Client: A tryptophan, with its broad indole ring, stands out at this site on the target, an extracellular deoxyribonuclease. The target sequence is: MSVRCLALLFLLLAMGAQADAPRTFNEAKKVAWKLYAPQSTEFYCGCKYTGNKVNLSACGYVPRKNAKRAARIEWEHIVPAWQIGHQRQCWQEGGRKNCTRYDPTYQKAEADLHNLVPSIGEVNGDRSNFSFGWLPEQSGQYGSCLTQVDFKAKKVMPRPSIRGMIARTYFYMSKQYGLRLSKQDRQLYEAWNKTYPVQAWERQRNQSVACVMGRGNEFVGPVNLKACG

The starting nanobody is: EVQLVESGGGQVETGGSLRLSCQASGSIFSIDSMAWFRQRPGKEREFVATILLNEPGITYGSSVKGRFTISRDNAKSTVYLQMNSLKPEDTAVYYCYAQLDFDGSWGQGTQVTVSS

Predicted starting complex, target first:
């Protein structure tokens, strides 16, 4: 067996071992269900779920208006689909569906697992495409859940333990897909990144997502793609 | 793991006061907030109050606002619920809840009984 034949075999095996990043949002959601199964805790409120169902009373969540939607998991884009796409030609011509169908950059961004988290459906819906930021601390909007939505200000104040992760996700999405951050958003996320340092759960998530995406979020820290199973 | 021990429950007459305590032990540095809930006879568990441990932040349920005060002593890993102007409707088992990053822990509860 020649050295050239061995080299070609190794190249083919290496190419075949690459992670298969999801190509669509529906594929991304299927993978995300598997990724979060060992740690089935939703993003905005820290509530545990089984399958797609949230036991709201166990985590002290109190529905605002829509108890049925609150009791199920929806997949949240941390950087909203609207913010990813609304200034793109595809969106201006035919909205999100047109971008999903015809814009390869939008398709990749919409499917990026670094930007995807499980959420209580009511909070996901109430957030809509609102910006993150600071709000007054006077709420019981969702019971013990520390995430708050201000519909007049169109702003969400997330619970403290996820603020740093949100900031680092915005930096990743901006760099990876060329999304512009406003001056206000950049200042906010720079402050949150500094105030809320990377935690162990965030490093573990970054590694797990990187094994599927073939890349980590560099703003969280290094990953080891050779350790992917 | 976080363990929570409530204390300070008991019997009191209408208009009286009680102070509940909840002491946390174990992996306490991972606690983001602590809260009080109560379960009245035949009712679902309802939210009473929440306090953030590492930054300012207090929230009350509408049925107790103005009568109850939540506070903390981080050095003792303890959260308090001062209950004033107690009514028979406040009779319940009161539970402490600690929220971690992506998990939560419940205490065993302490009975509060408000007699007329």

Where does it sit?

Consultant: Its CDR3 loop meets that tryptophan, the target's Trp201, while CDR2 reaches the target's Leu146 and Arg163. Numbering runs sequentially along each chain, without an antibody scheme. Every structure and outcome here is computed rather than measured.

Client: The first step is D32E in CDR1, where aspartate only grazes the target's Pro160 and Ser161. Does it bring stronger predicted binding?

Consultant: Yes, stronger binding is predicted, so this becomes the working design. Glutamate forms a salt bridge with the target's Arg159, hydrogen-bonds to Ser161's side chain and backbone, and rests against Leu146. Its extra methylene probably supplies the reach.

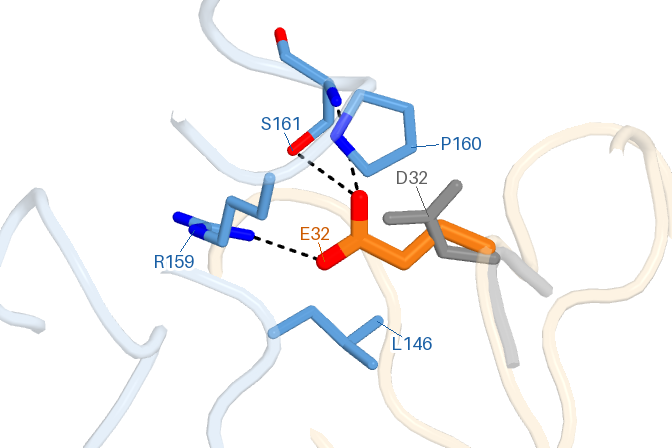
D32E beside the target's Leu146, Arg159, Pro160 and Ser161, with the old side chain gray, the new one orange and target residues blue. Only one of the repeated predictions is pictured each time, with dashes for its possible hydrogen bonds; the text follows the consensus of the predictions, so the two can differ.

Client: Next is L52I/G104Y. Leu52 in CDR2 touches the target's Leu146 and Pro160, while Gly104 in CDR3 has no lasting contact. How does this compare?

Consultant: It is predicted to bind far better, and both replacements stay. Ile52 touches the target's Gln138 and Leu146, and Tyr104 lies against its Lys48, Ala58 and Cys59. The ring plausibly covers unused surface, though either replacement could contribute.

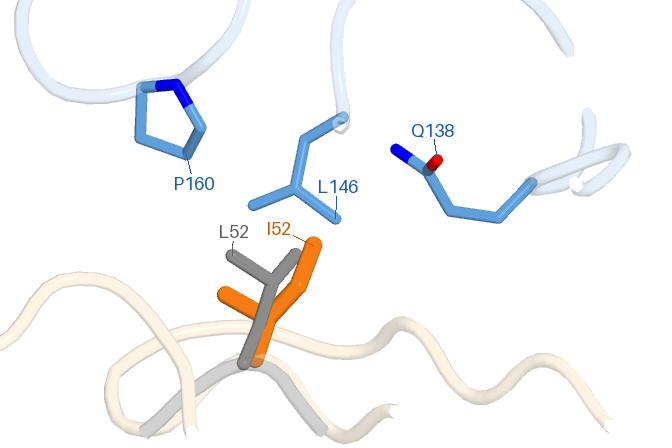
L52I with the target's Gln138, Leu146 and Pro160.

Client: Is Q99R/F102D in CDR3 an improvement? Gln99 skims the target around Gly46. Phe102 leans against the target's Thr41 and Trp201, with a backbone hydrogen bond to Thr41.

Consultant: No, modelled binding is neither better nor worse, so the working design stands. Arg99 hydrogen-bonds to the target's Gly46 backbone, while Asp102 makes little contact. A gain may offset a loss.

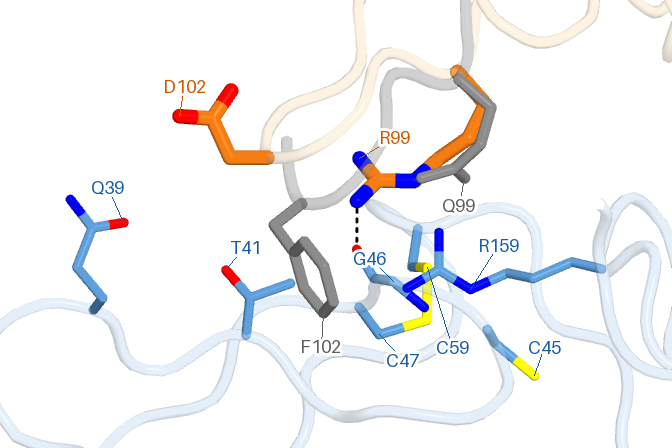
Q99R/F102D near the target's Gln39, Thr41, Gly46 and Arg159.

Client: Does E32Y/Q99Y strengthen binding? It replaces Glu32, bonded to the target's Arg159 and Ser161, and the loosely engaged Gln99.

Consultant: No, predicted binding weakens sharply, and the pair is dropped. No reliable binding arrangement emerges, so contacts cannot explain it. The rings may be too bulky.

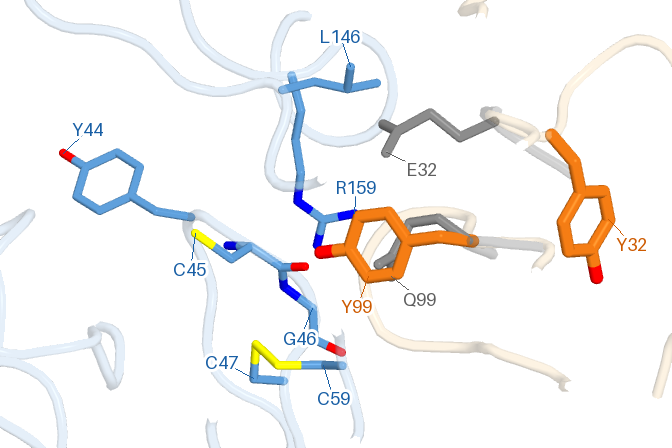
E32Y/Q99Y laid onto the earlier design's pose, near the target's Gly46, Cys59, Leu146 and Arg159.

Client: E32D/Y104G restores two starting residues, replacing that same glutamate and the ring against the target's Lys48, Ala58 and Cys59. How does it fare?

Consultant: Far worse, by prediction, so neither stays. Asp32 touches only the target's Pro160, Gly104 finds no steady partner, and the binder's Tyr97 loses the target's Cys59. Ile52 evidently cannot sustain the earlier gains alone.

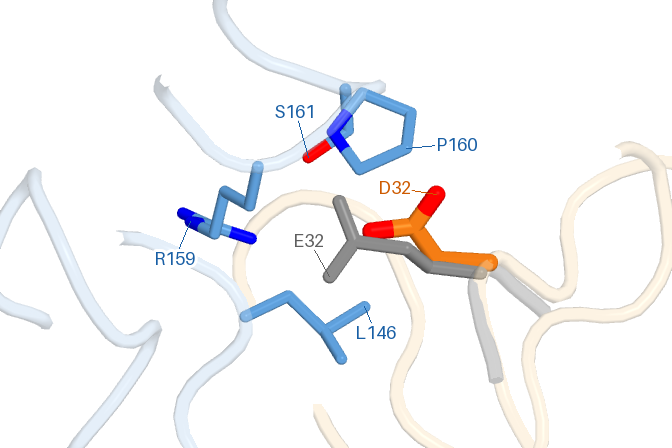
E32D with the target's Leu146, Arg159, Pro160 and Ser161.

Client: Is E32N/I52N an improvement? Glu32 bonds to the target's Arg159 and Ser161, and Ile52 touches its Gln138 and Leu146.

Consultant: No, it is a large predicted regression and is discarded. Asn32 keeps only hydrogen bonding to the target's Ser161, and Asn52 hardly reaches its partners. Asparagine is probably too short at the first position and too polar at the second.

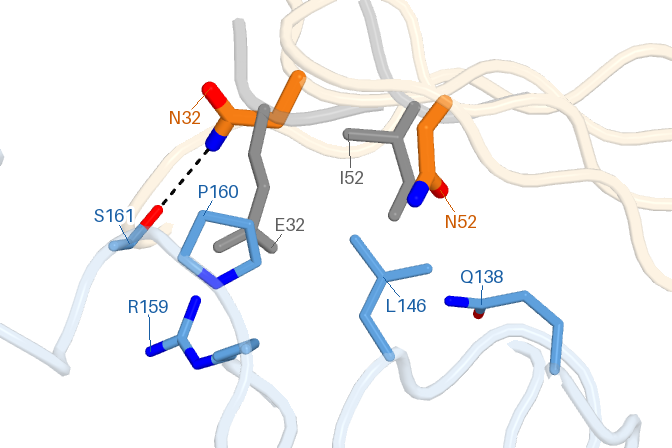
E32N/I52N among the target's Gln138, Leu146, Arg159 and Ser161.

Client: Now I58T/D101A. Ile58 in CDR2 brushes the target's Gln138. Asp101 in CDR3 hydrogen-bonds to the target's Ser161 and Trp201, and through its backbone to Arg159. Does binding strengthen?

Consultant: Yes, stronger binding is predicted, and both join the working design. Thr58 still only brushes the target, and Ala101 keeps just its backbone bond. The binder's Leu100 gains a backbone bond to the target's Arg159, and its Thr59 meets the target's Gln138. Perhaps shielding aspartate's charge from water costs more than its bonds repay, but the replacements are not separated.

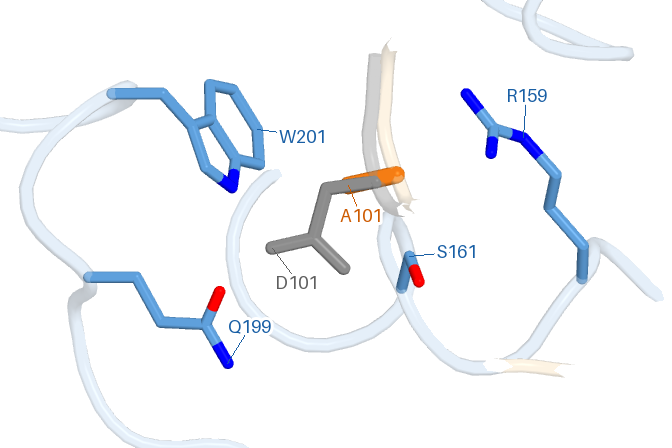
D101A beside the target's Arg159, Ser161 and Trp201.

Client: How does E55L/Y97E compare? Glu55 in CDR2 touches the target's Pro160, forms a salt bridge with Arg163 and hydrogen-bonds to Tyr196. Tyr97 in CDR3 covers the target's Cys59, Gly60 and Ser144.

Consultant: It is expected to bind far worse and is set aside. Leu55 retains only the target's Pro160, and Glu97 merely hydrogen-bonds to its Ser144. Leucine cannot replace the carboxylate's bonds, a likely cost, though the lost ring may also matter.

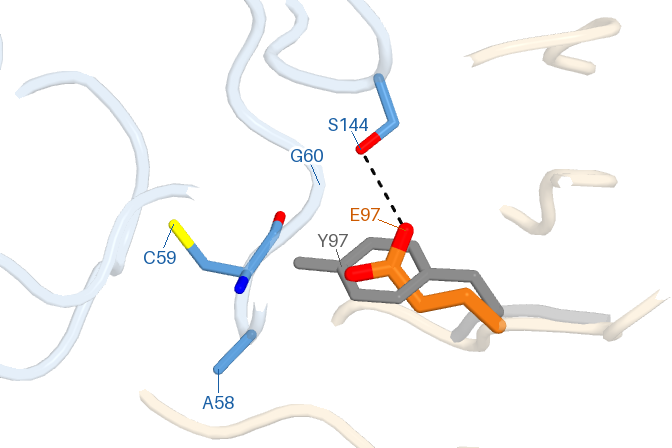
Y97E with the target's Ala58, Cys59, Gly60 and Ser144.

Client: Does E32Q/Y97D improve things? It replaces Glu32, paired with the target's Arg159, and Tyr97, which also hydrogen-bonds to the target's Gly60 backbone.

Consultant: No, predicted binding is about level, so the working design is unchanged. Gln32 loses the salt bridge but keeps its bonds to the target's Ser161, while Asp97 has no stable contact. This suggests that reach and hydrogen bonding matter more than charge at position 32. It also shifts suspicion for the previous step toward losing Glu55.

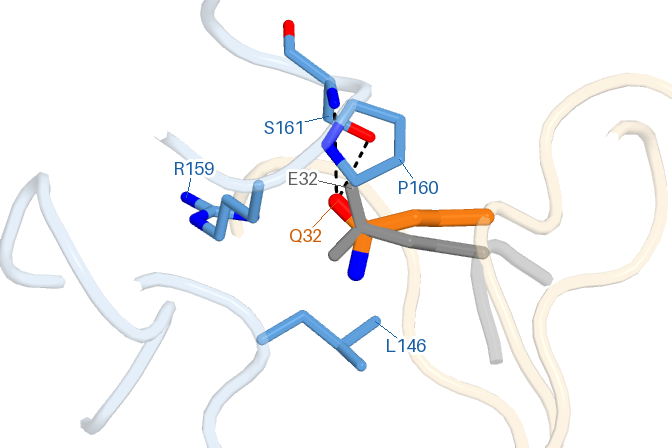
E32Q beside the target's Leu146, Arg159, Pro160 and Ser161.

Client: E32M/E55M replaces the glutamates paired with the target's Arg159 and Arg163. Is binding stronger?

Consultant: No, it is predicted to be much weaker, and neither is kept. The complex has no dependable geometry to inspect. Methionine offers length, but presumably cannot supply the polar bonds.

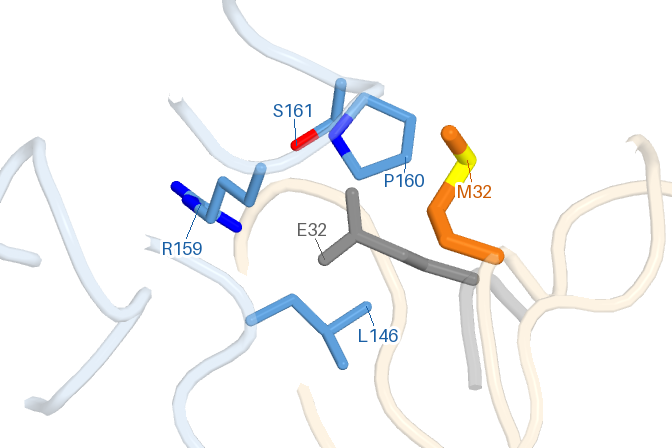
E32M with the target's Leu146, Arg159, Pro160 and Ser161.

Client: Then comes S30G/A101L. Ser30 in CDR1 has no regular partner, and Ala101 has only its backbone bond to the target's Arg159. How does it compare?

Consultant: It binds better in the predictions, and both carry forward. Leu101 keeps that bond and settles against the target's Trp201, a natural partner for a nonpolar side chain. Gly30 makes no steady contact, but might help through loop flexibility.

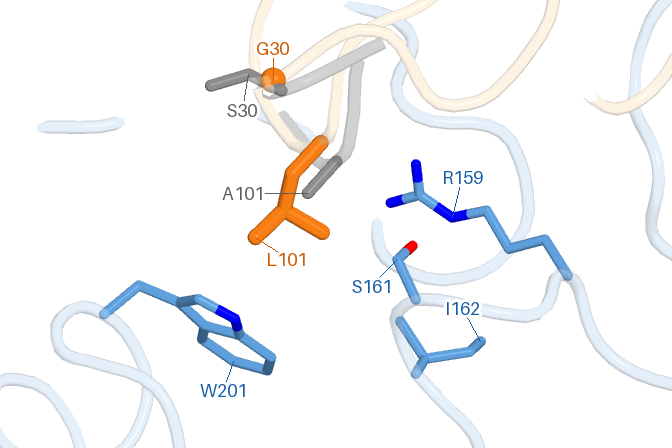
S30G/A101L with the target's Arg159, Ser161, Ile162 and Trp201.

Client: Is T59Y/F102I an improvement? Thr59 in CDR2 touches the target's Ser139, and Phe102 meets its Gln39, Thr41 and Trp201.

Consultant: No, it is a predicted regression, so both are left out. Tyr59 spreads over the target's Gln138, Ser139, Leu146 and Gln148, but Ile102 retains only Gln39. That loss could outweigh the gain, although Asp102 sheds similar contacts in a comparable design, so the cause is uncertain.

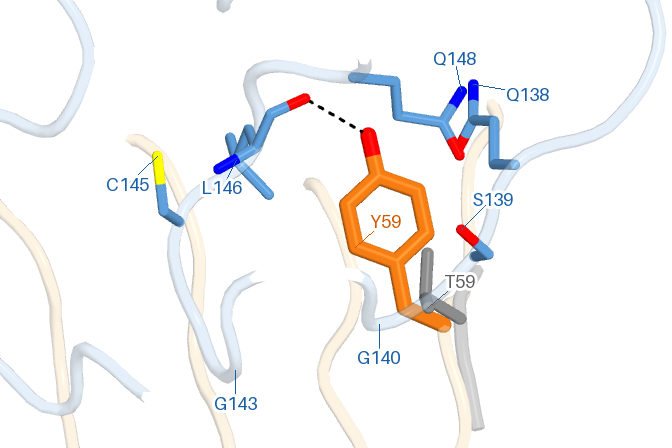
T59Y near the target's Gln138, Ser139, Leu146 and Gln148.

Client: Does L101N/Y104R strengthen binding? Leu101 lies against the target's Trp201, and Tyr104 against its Cys47, Lys48, Ala58 and Cys59.

Consultant: No, computed binding falls steeply, and the working design holds. Asn101 still touches the target's Trp201 and adds hydrogen bonding to Arg159. Arg104 bonds to the target's Gly46 backbone but loses the ring's contacts. Uncovering that patch and placing positive charge near the target's Lys48 may both hurt.

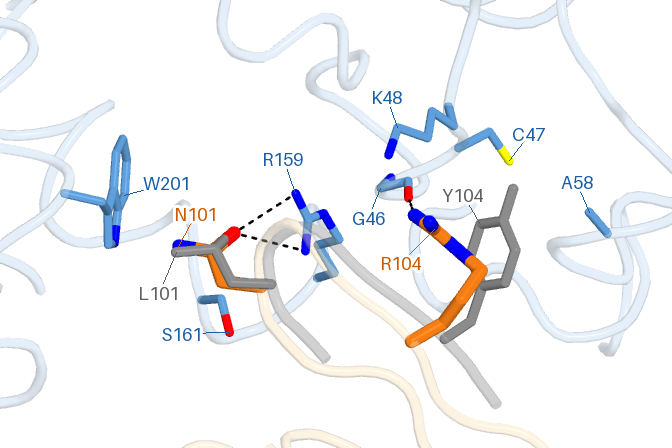
L101N/Y104R with the target's Gly46, Lys48, Arg159 and Trp201.

Client: How about E32I/I52W? Both old residues touch the target's Leu146, and Glu32 also bonds to its Arg159 and Ser161.

Consultant: It is predicted to bind far worse and is rejected. Without a trustworthy pose, I can only infer that isoleucine forfeits the polar bonds and tryptophan crowds the shared surface.

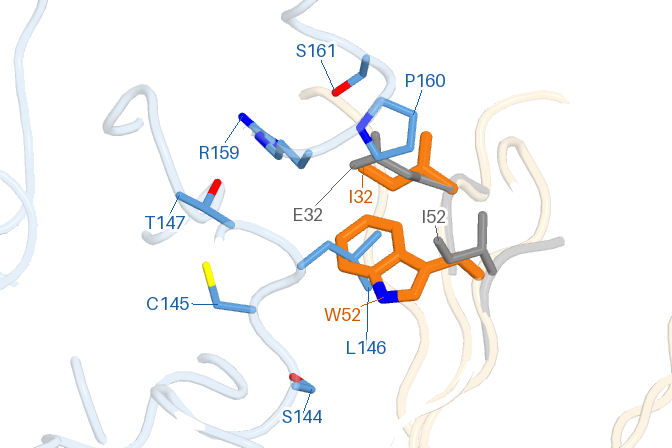
E32I/I52W laid onto the earlier design's pose, near the target's Leu146, Arg159 and Ser161.

Client: Is E32I/Y104M an improvement? It replaces Glu32, bonded to the target's Arg159 and Ser161, and Tyr104, spanning the target's Cys47, Lys48, Ala58 and Cys59.

Consultant: No, a large regression is predicted, so neither is adopted. Ile32 scarcely meets the target, and Met104 touches only its Ala58. The binder's Leu101 and Phe102 also lose their backbone bonds, suggesting that CDR3 loosens.

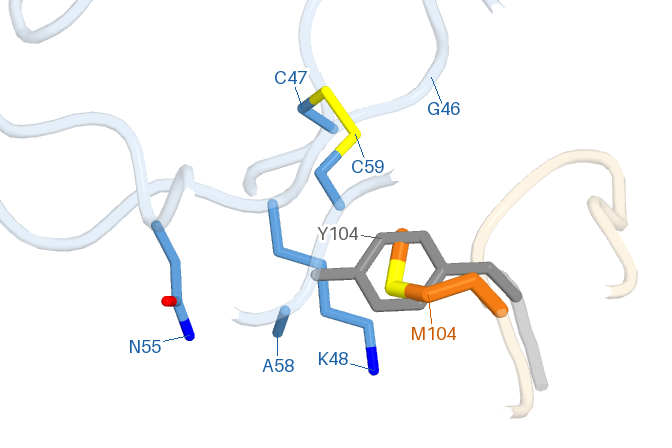
Y104M beside the target's Cys47, Lys48, Ala58 and Cys59.

Client: Which design is best overall?

Consultant: The one carrying S30G/D32E/L52I/I58T/D101L/G104Y, which has a confidently modelled interface and is predicted to bind far better than the start. Its sequence is: EVQLVESGGGQVETGGSLRLSCQASGSIFGIESMAWFRQRPGKEREFVATIILNEPGTTYGSSVKGRFTISRDNAKSTVYLQMNSLKPEDTAVYYCYAQLLFDYSWGQGTQVTVSS

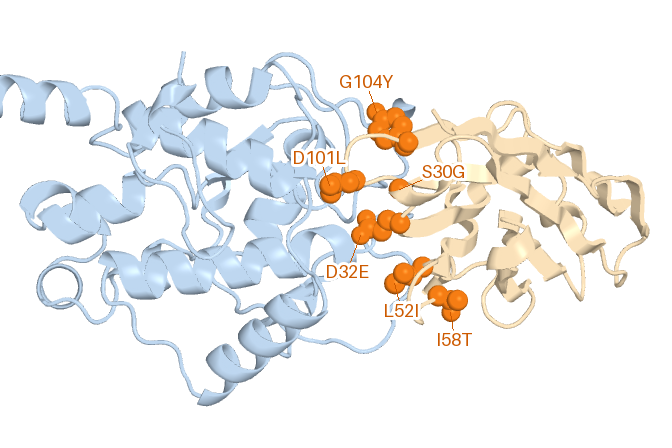
The whole final complex, with the target pale blue, the binder pale orange and side chains that differ from the start as orange spheres.

Client: What does this target want from a binder?

Consultant: The predictions favor a long polar side chain at binder position 32, reaching the target's Arg159 and Ser161. Glutamate is the only replacement tested alone, and glutamine appears tolerated. They also favor Glu55 facing the target's Arg163 and Tyr196, an aliphatic residue at 52 against its Leu146, leucine at 101 against its Trp201, and tyrosine at 104 over its Lys48, Ala58 and Cys59. The binder's Phe102 is worth keeping, with less certainty, while its Tyr97 seems more negotiable.

The predictions argue against short or hydrophobic residues at 32, asparagine or tryptophan at 52, nonpolar replacements at 55, and giving up the ring at 104. These warnings come from paired replacements, so each position's share remains an inference.